The target is an HTH cro/C1-type domain-containing protein from Alphaproteobacteria. The site is a mostly helical surface where arginines lie beside exposed hydrophobic side chains and a short loop. The binder is a nanobody, and each chain is numbered sequentially, without an antibody scheme.

Target sequence: MVAANPDPIDVHVGSRVRLRRTLLGMSQEKLGDALGLTFQQIQKYERGANRIGSSRLFKLSQILDVPVSFFFDDMPESVEFANRGMSDSPAEPFEADQLSKRETLELVRAYYRIEQPKVRKRMFELVKSIAQNED

Starting nanobody: QVQLQESGGGLVQAGGSLRLSCVASGRTEDIPVRVWFRQAPGKERKFVAAIDGVSKLYAESVKGRFTISRDNAKNTVHLQMNSLKPEDTAVYYCHSEPDYSSHKYWGKGTQVTVSS

Folding the sequences together gives this model.
């Protein structure tokens, strides 16, 4: 059978599980016991060979005493760029005070008054292009 | 069995830098994770940083000042310590354990002293 290359996100998540488990002094067997899994299954998760489903990831966060976000923290830029084709725009920090400004409301209202979605997209892309050139 | 040897400790003034090394020998394929701990006199050992491949984790007190890295060709993990503070004074220990067992490997430690 053909060996599949693990998803870089699954590899990262698995490494975070292994790091936290190791810091807690917990063996793969003990973690497996807590989840009703064998240590071999834990090994596959930690190497990214098996994807961790959302319910199991939540249980892992409970057992390892971390928020679920821990497993996605500090993701390397190479992993993020490998997945950029899945999204048109990478997520950037968004400051809450910008959402409350009157200018922001007016901009959003004007943007959606443009009825043709293709025209709206072109305007969106233009704003991004101008913003990148400001640096 | 695995042996861990720390080096690079010493005396440095506050604001200075040191680079610690942890060389592993023996069955190093069994220890994918390498961890630095430190222990000040009369205190418990505290986590400093860990590395697993390129994935890294830092204690909050050292984030932005310390950088952990790995040289697989030499089976060596480094801890670059910048902007050192007197509270960083401790014996620094290299630690690892195999994924499938609870056997733990510790180095003998290297002393870091930061004077004000």
């Amino acid at each position: 059978m053909v060996a599949a290359n693990p998803d870089p996100i699954d590899v990262h998540v698995g490494s975070r599980v292994r790091l936290r488990r190791t810091l807690l002094g917990m063996s793969q067997e003990k973690l497996g016991d807590a989840l009703g899994l064998t240590f071999q299954q834990i090994q596959k998760y930690e190497r990214g060979a098996n994807r961790i489903g959302s319910s199991r990831l939540f249980k892992l966060s409970q057992i390892l005493d971390v928020p679920v976000s821990f497993f996605f923290d500090d993701m390397p830029e190479s992993v993020e760029f490998a997945n950029r084709g899945m999204s048109d725009s990478p997520a950037e920090p968004f400051e809450a005070d910008q959402l409350s400004k009157r200018e922001t409301l007016e901009l959003v209202r004007a943007y959606y008054r443009i009825e043709q979605p293709k025209v709206r997209k072109r305007m969106f892309e233009l704003v991004k292009s101008i913003a990148q050139n400001e640096d | 069995q695995v042996q861990l040897q720390e080096s690079g400790g010493g005396l440095v003034q506050a604001g200075g830098s040191l680079r610690l090394s942890c060389v592993a020998s023996g069955r190093t394929e069994d220890i994918p994770v390498r961890v630095w701990f430190r222990q000040a006199p009369g205190k418990e050992r505290k986590f400093v940083a860990a590395i697993d491949g390129v994935s890294k984790l830092y204690a909050e007190s050292v984030k932005g000042r310390f950088t952990i890295s790995r040289d697989n060709a030499k089976n060596t993990v480094h801890l670059q310590m910048n902007s050192l503070k007197p509270e960083d004074t401790a014996v620094y220990y290299c630690h690892s354990e195999p994924d499938y067992s609870s056997h733990k490997y510790w180095g003998k430690g290297t002393q870091v002293t930061v004077s004000s």

At the start, binder V35, F47 and L57 gather around target L23, while binder D52 and D99 pair with target arginines. All structures and outcomes here come from computation, not from an assay. Each design is compared with the parent sequence, the best one so far.

Following S55P and L57N in CDR2, the binder is predicted to bind less tightly. In the parent, S55 hydrogen bonds to target S15 and L57 rests on target L23 and F70. The variant cannot be placed reliably. Losing the hydroxyl or the hydrophobic cover could each be responsible.

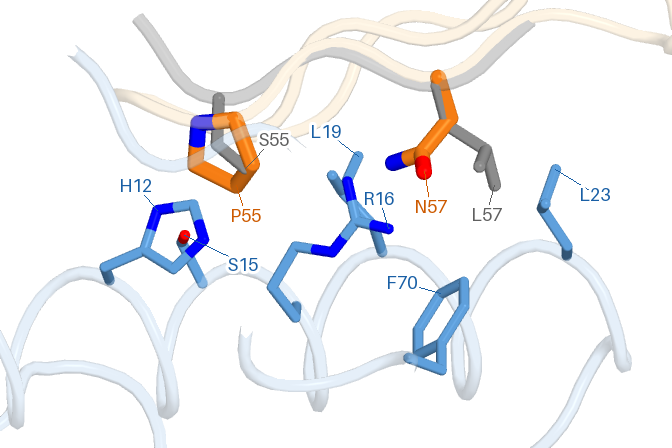
S55P and L57N laid onto the parent's pose near target S15, L23 and F70, with old side chains gray, new ones orange and target residues blue. Each close-up shows one of several predicted models, with close polar atoms joined by dashes; the text follows the consensus of the predictions, so the two can differ.

In the D52N variant, the binder's modelled hold is weaker. D52 of CDR2 lies against target S15 and L19 and forms a salt bridge with target R18, whereas asparagine yields no dependable pose. The side chains are similar in size, so the charge probably matters.

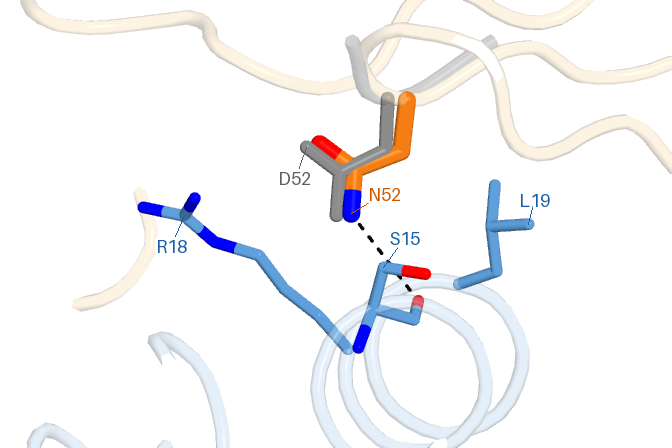
D52N beside target S15, R18 and L19.

With V35L in CDR1 and A50P in CDR2, the predicted hold loosens. Binder V35 sits on target L23, and A50 grazes target L19 and L23. The new arrangement is uncertain, but leucine may crowd this patch, or proline may distort the binder's strand.

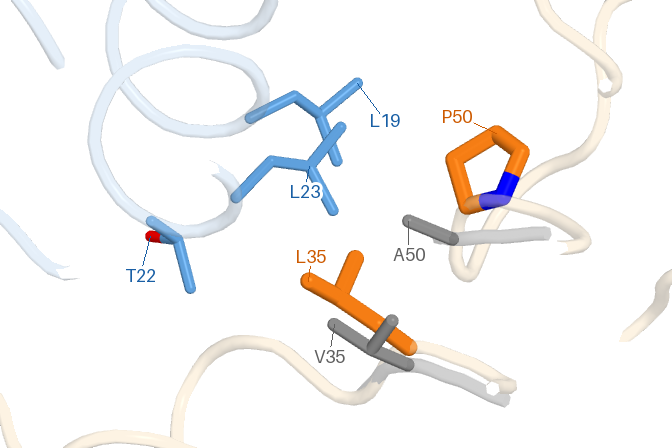
V35L and A50P laid onto the parent's pose near target L19, T22 and L23.

For the E97Q variant, predicted affinity rises sharply. The CDR3 glutamate lay against target T22, while glutamine reaches target G25 and hydrogen bonds to the backbone of target M26. An amide can donate a hydrogen bond where a carboxylate cannot, and shedding the charge may itself suit this loop. E97Q enters the parent sequence.

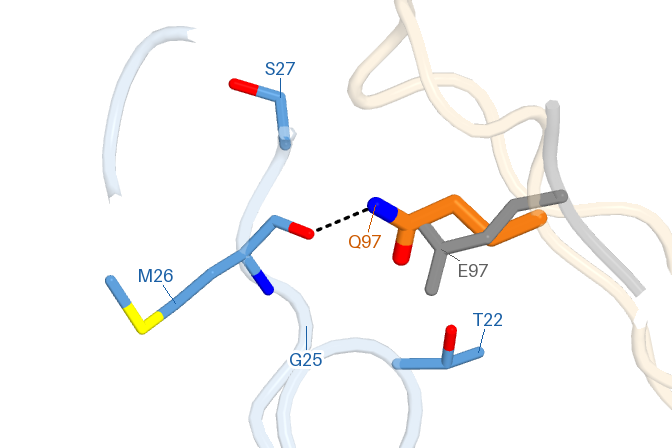
E97Q beside target T22, G25 and M26.

Following Q97R and Y100G in CDR3, the binder is expected to bind far less tightly. Q97 engaged target G25 and M26, and Y100 only brushed target S27 and Q28. No reliable pose emerges. Arginine may fit the loop poorly, or glycine may make CDR3 too flexible.

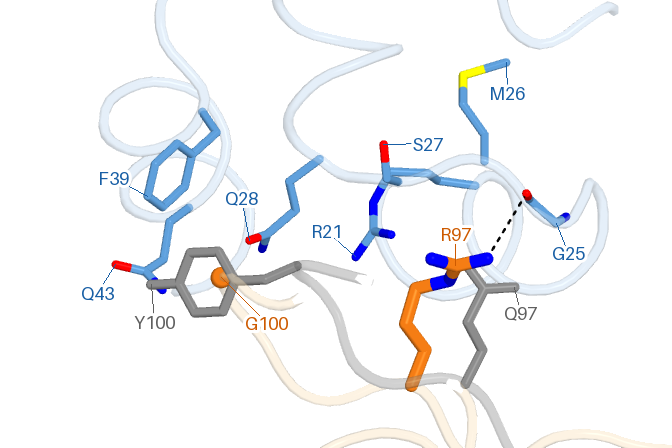
Q97R and Y100G near target G25, M26, S27 and Q28.

In the variant with V33L and D99W, the computed hold is much weaker. V33 of CDR1 contacted target R18, L19 and T22. D99 of CDR3 formed salt bridges with target R18 and R21 and a backbone hydrogen bond with target Q28. The variant's placement is unresolved. A bulky, neutral tryptophan cannot replace those bridges, though leucine may also contribute.

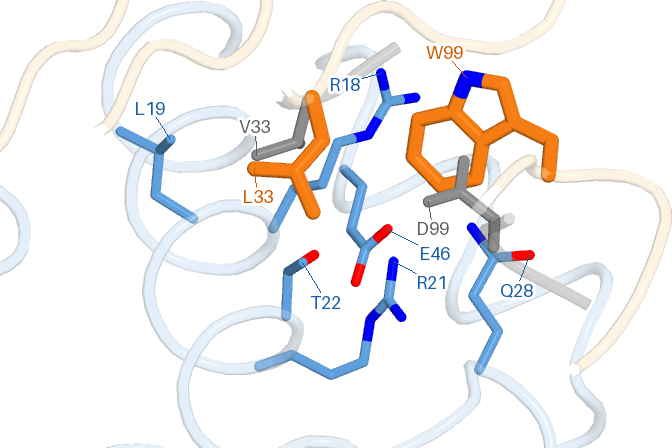
V33L and D99W laid onto the parent's pose near target R18, R21, T22 and Q28.

With A50V, the predicted hold loosens. Alanine scarcely reached target L19. Now both valine and binder L57 press on it, while binder V33 loses contact with it. The extra bulk may disturb its neighbours' fit, so a new hydrophobic contact need not be a gain.

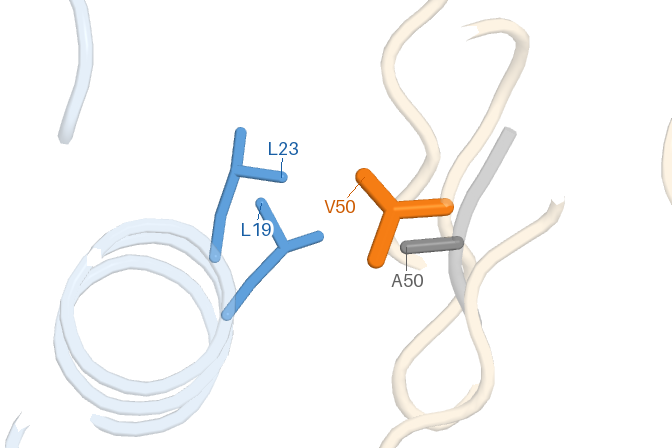
A50V beside target L19 and L23.

For the variant with D52S and S55Y, predicted affinity falls. S52 hydrogen bonds to target R18 in place of the salt bridge, and Y55 trades a hydrogen bond to target S15 for packing on target V11 and S15. A new bridge from binder K63 to target D74 apparently does not make up for the losses.

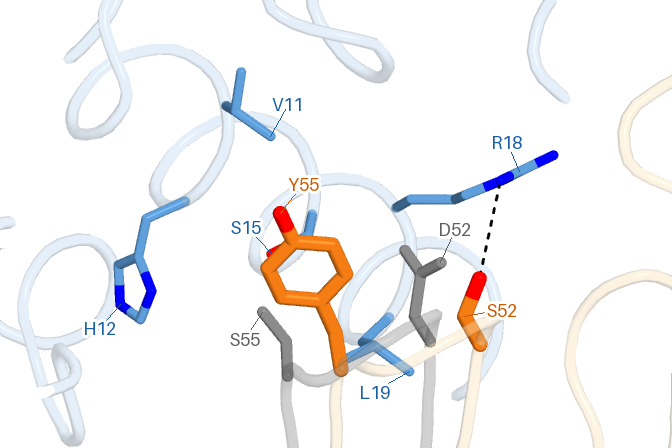
D52S and S55Y near target V11, S15 and R18.

Following P98D and S102G in CDR3, the binder is predicted to bind more tightly. Neither position had a steady contact, and afterwards G102 merely skims target S27. Their neighbours gain instead: Q97 meets target T22, Y100 meets target E29, and K104 hydrogen bonds to the backbone of target G25. The changes may let CDR3 settle differently, and both are carried forward.

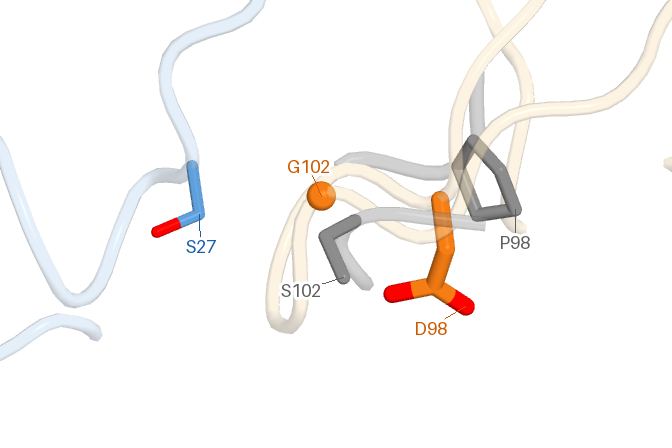
P98D and S102G with target S27.

In the K56R variant, the modelled hold is essentially unchanged. Either residue at this CDR2 position makes a backbone hydrogen bond to target R16. A main-chain contact plausibly cares little which basic side chain is attached. The parent sequence keeps K56.

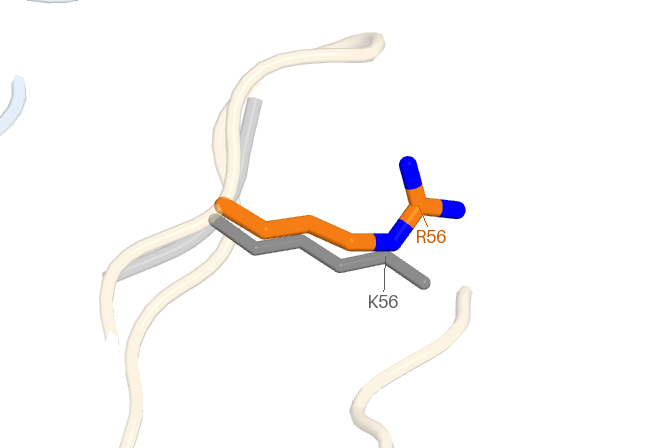
K56R, with no target residue close enough to be drawn.

With D99E and Y100F, the predicted hold loosens. The longer E99 keeps the salt bridge to target R18 but loses the one to target R21. F100 still touches target F39, yet gives up tyrosine's packing and backbone hydrogen bond with target E29. Even conservative changes seem able to shift this loop, though their shares cannot be separated.

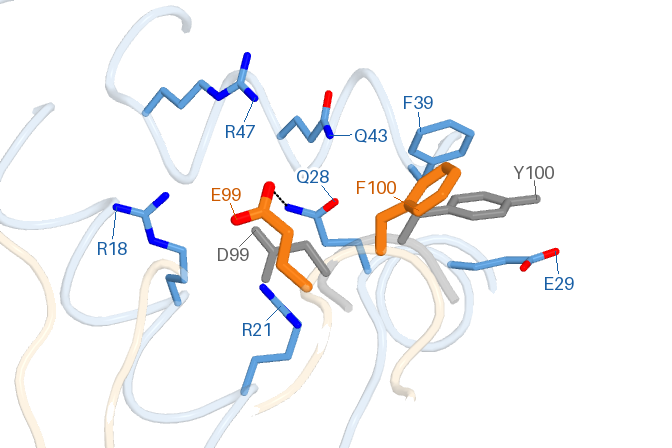
D99E and Y100F near target R18, R21, E29 and F39.

For the S55D variant, predicted affinity stays about level. Aspartate preserves the hydrogen bond to target S15 and adds one to target H12, while binder D52 also bonds to target S15. A small polar residue appears acceptable here, but the added bonds bring no clear benefit, and S55 stays.

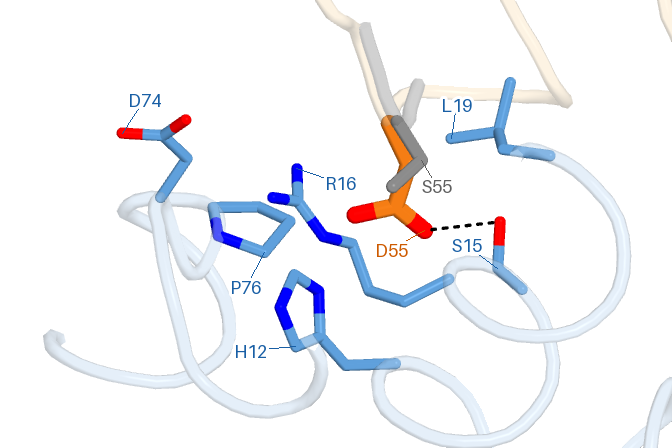
S55D beside target H12 and S15.

Following I51F in CDR2 and Y100K in CDR3, the binder is expected to bind more tightly. Position 51 only grazes target L19, before and after. K100 retains tyrosine's contacts with target E29 and F39 and adds a backbone hydrogen bond with target Q28. Elsewhere, binder V54 settles on target V11 and S15, and D52 bonds to target S15, although D99 loses its bridge to target R18. Both loops may fit better, but neither change can be credited alone. Both join the parent sequence.

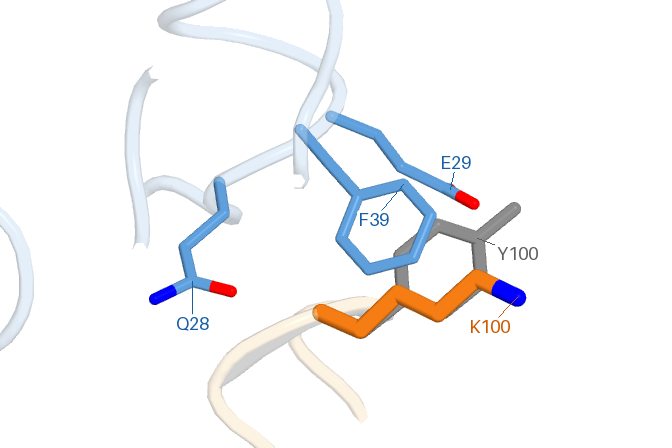
Y100K beside target Q28, E29 and F39.

In the variant with Q97T and D99Q, the computed hold is weaker. T97 hardly reaches target T22 and loses the bond to target M26. Q99 keeps its backbone pairing with target Q28 but forfeits the salt bridge to target R21. Binder K100 and K104 also lose hydrogen bonds, suggesting that shorter reach, lost charge or both unsettle CDR3.

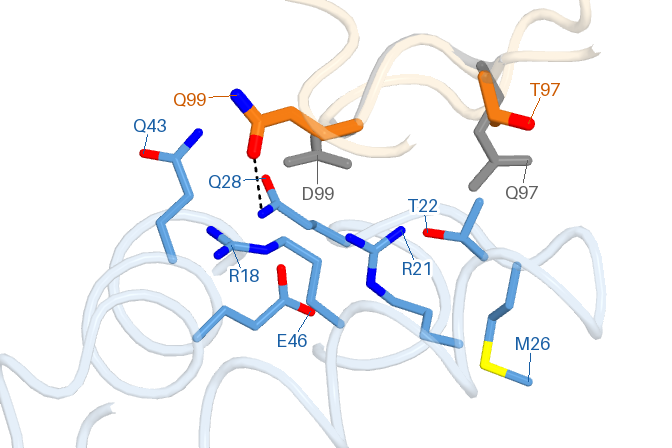
Q97T and D99Q near target R21, T22, M26 and Q28.

With Q97M and K100R, the predicted hold is about the same. Methionine replaces the hydrogen bond to target M26 with packing along target T22, G25 and M26. R100 gains a salt bridge to target E29 but loses the backbone bond with target Q28. These trades may balance, which suggests that position 97 need not be an amide. Neither change is kept.

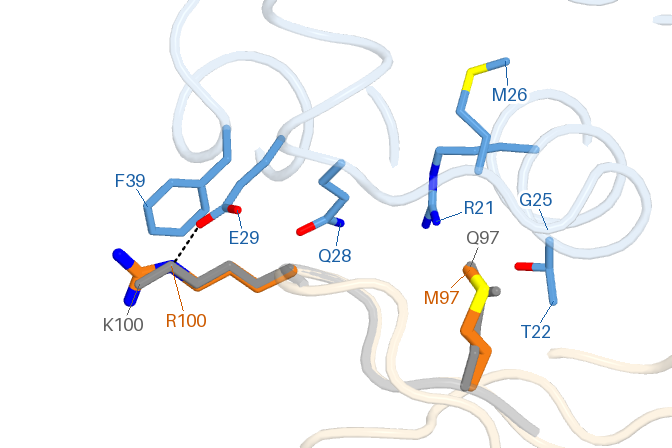
Q97M and K100R near target T22, G25, M26 and E29.

For the variant with D52E and S55V, predicted affinity falls steeply. E52 still bridges to target R18. V55 lies against target S15, R16 and L19 without serine's hydrogen bonds, and binder V54 loses its contacts with target V11 and S15. Since the charge survives, the longer acid or the missing hydroxyl may be displacing CDR2.

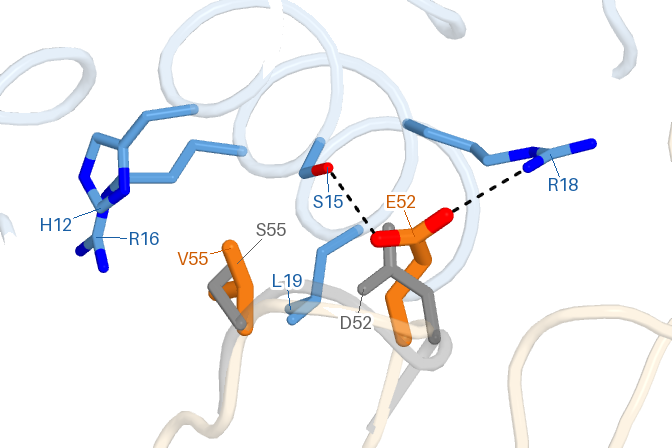
D52E and S55V near target S15, R16, R18 and L19.

Following F51Y and D99L, the binder is predicted to bind far less tightly. Position 51 remains at the fringe of target L19. L99 keeps the backbone pairing with target Q28 but loses the salt bridge and hydrogen bond to target R21, while binder V35 and L57 lose contact with target L23 and L19, respectively. Removing the acid is the likelier cause, though it is not tested alone.

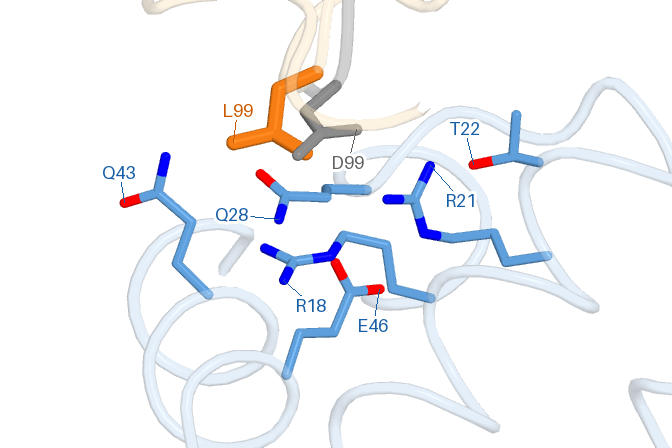
D99L beside target R18, R21 and Q28.

The best design overall carries I51F, E97Q, P98D, Y100K and S102G. It is predicted to bind far better than the starting nanobody, with a confidently modelled interface.

Final sequence: QVQLQESGGGLVQAGGSLRLSCVASGRTEDIPVRVWFRQAPGKERKFVAAFDGVSKLYAESVKGRFTISRDNAKNTVHLQMNSLKPEDTAVYYCHSQDDKSGHKYWGKGTQVTVSS

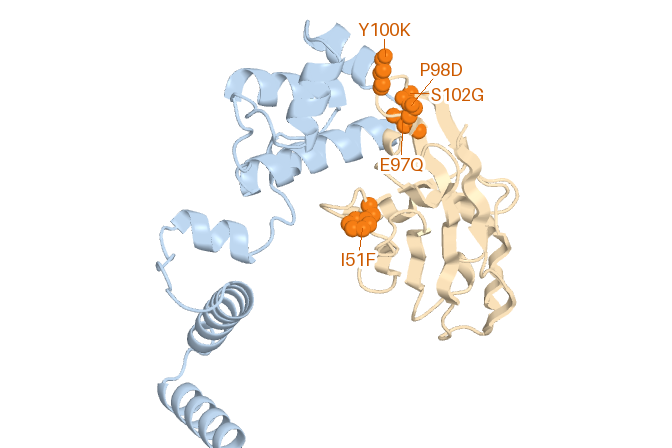
The final complex, with the target pale blue, the binder pale orange and side chains that differ from the start as orange spheres.

Against this target, the predictions favor aspartates at binder positions 52 and 99, facing target R18 and R21. The evidence is more direct at 52, because 99 is only ever changed alongside another position. They also favor keeping the hydrophobic binder residues V33, V35, F47 and L57 over the patch formed by target L19, L23 and F70, with alanine at binder position 50 and a small hydrogen-bonding residue, serine or aspartate, at 55.

In CDR3, the predictions favor a long, neutral side chain at 97 against the target's loop: glutamine gives the clearest gain, and methionine appears tolerated. Lysine at 100 fits beside target E29 and F39 and helps in company with binder F51, while D98 and G102 help as a pair, apparently indirectly. The changes to avoid are those found in designs with weaker predicted binding: neutralizing or lengthening D52 or D99, adding bulk at 50, putting proline into CDR2, and giving up a hydrogen bond at 55 for hydrophobic packing.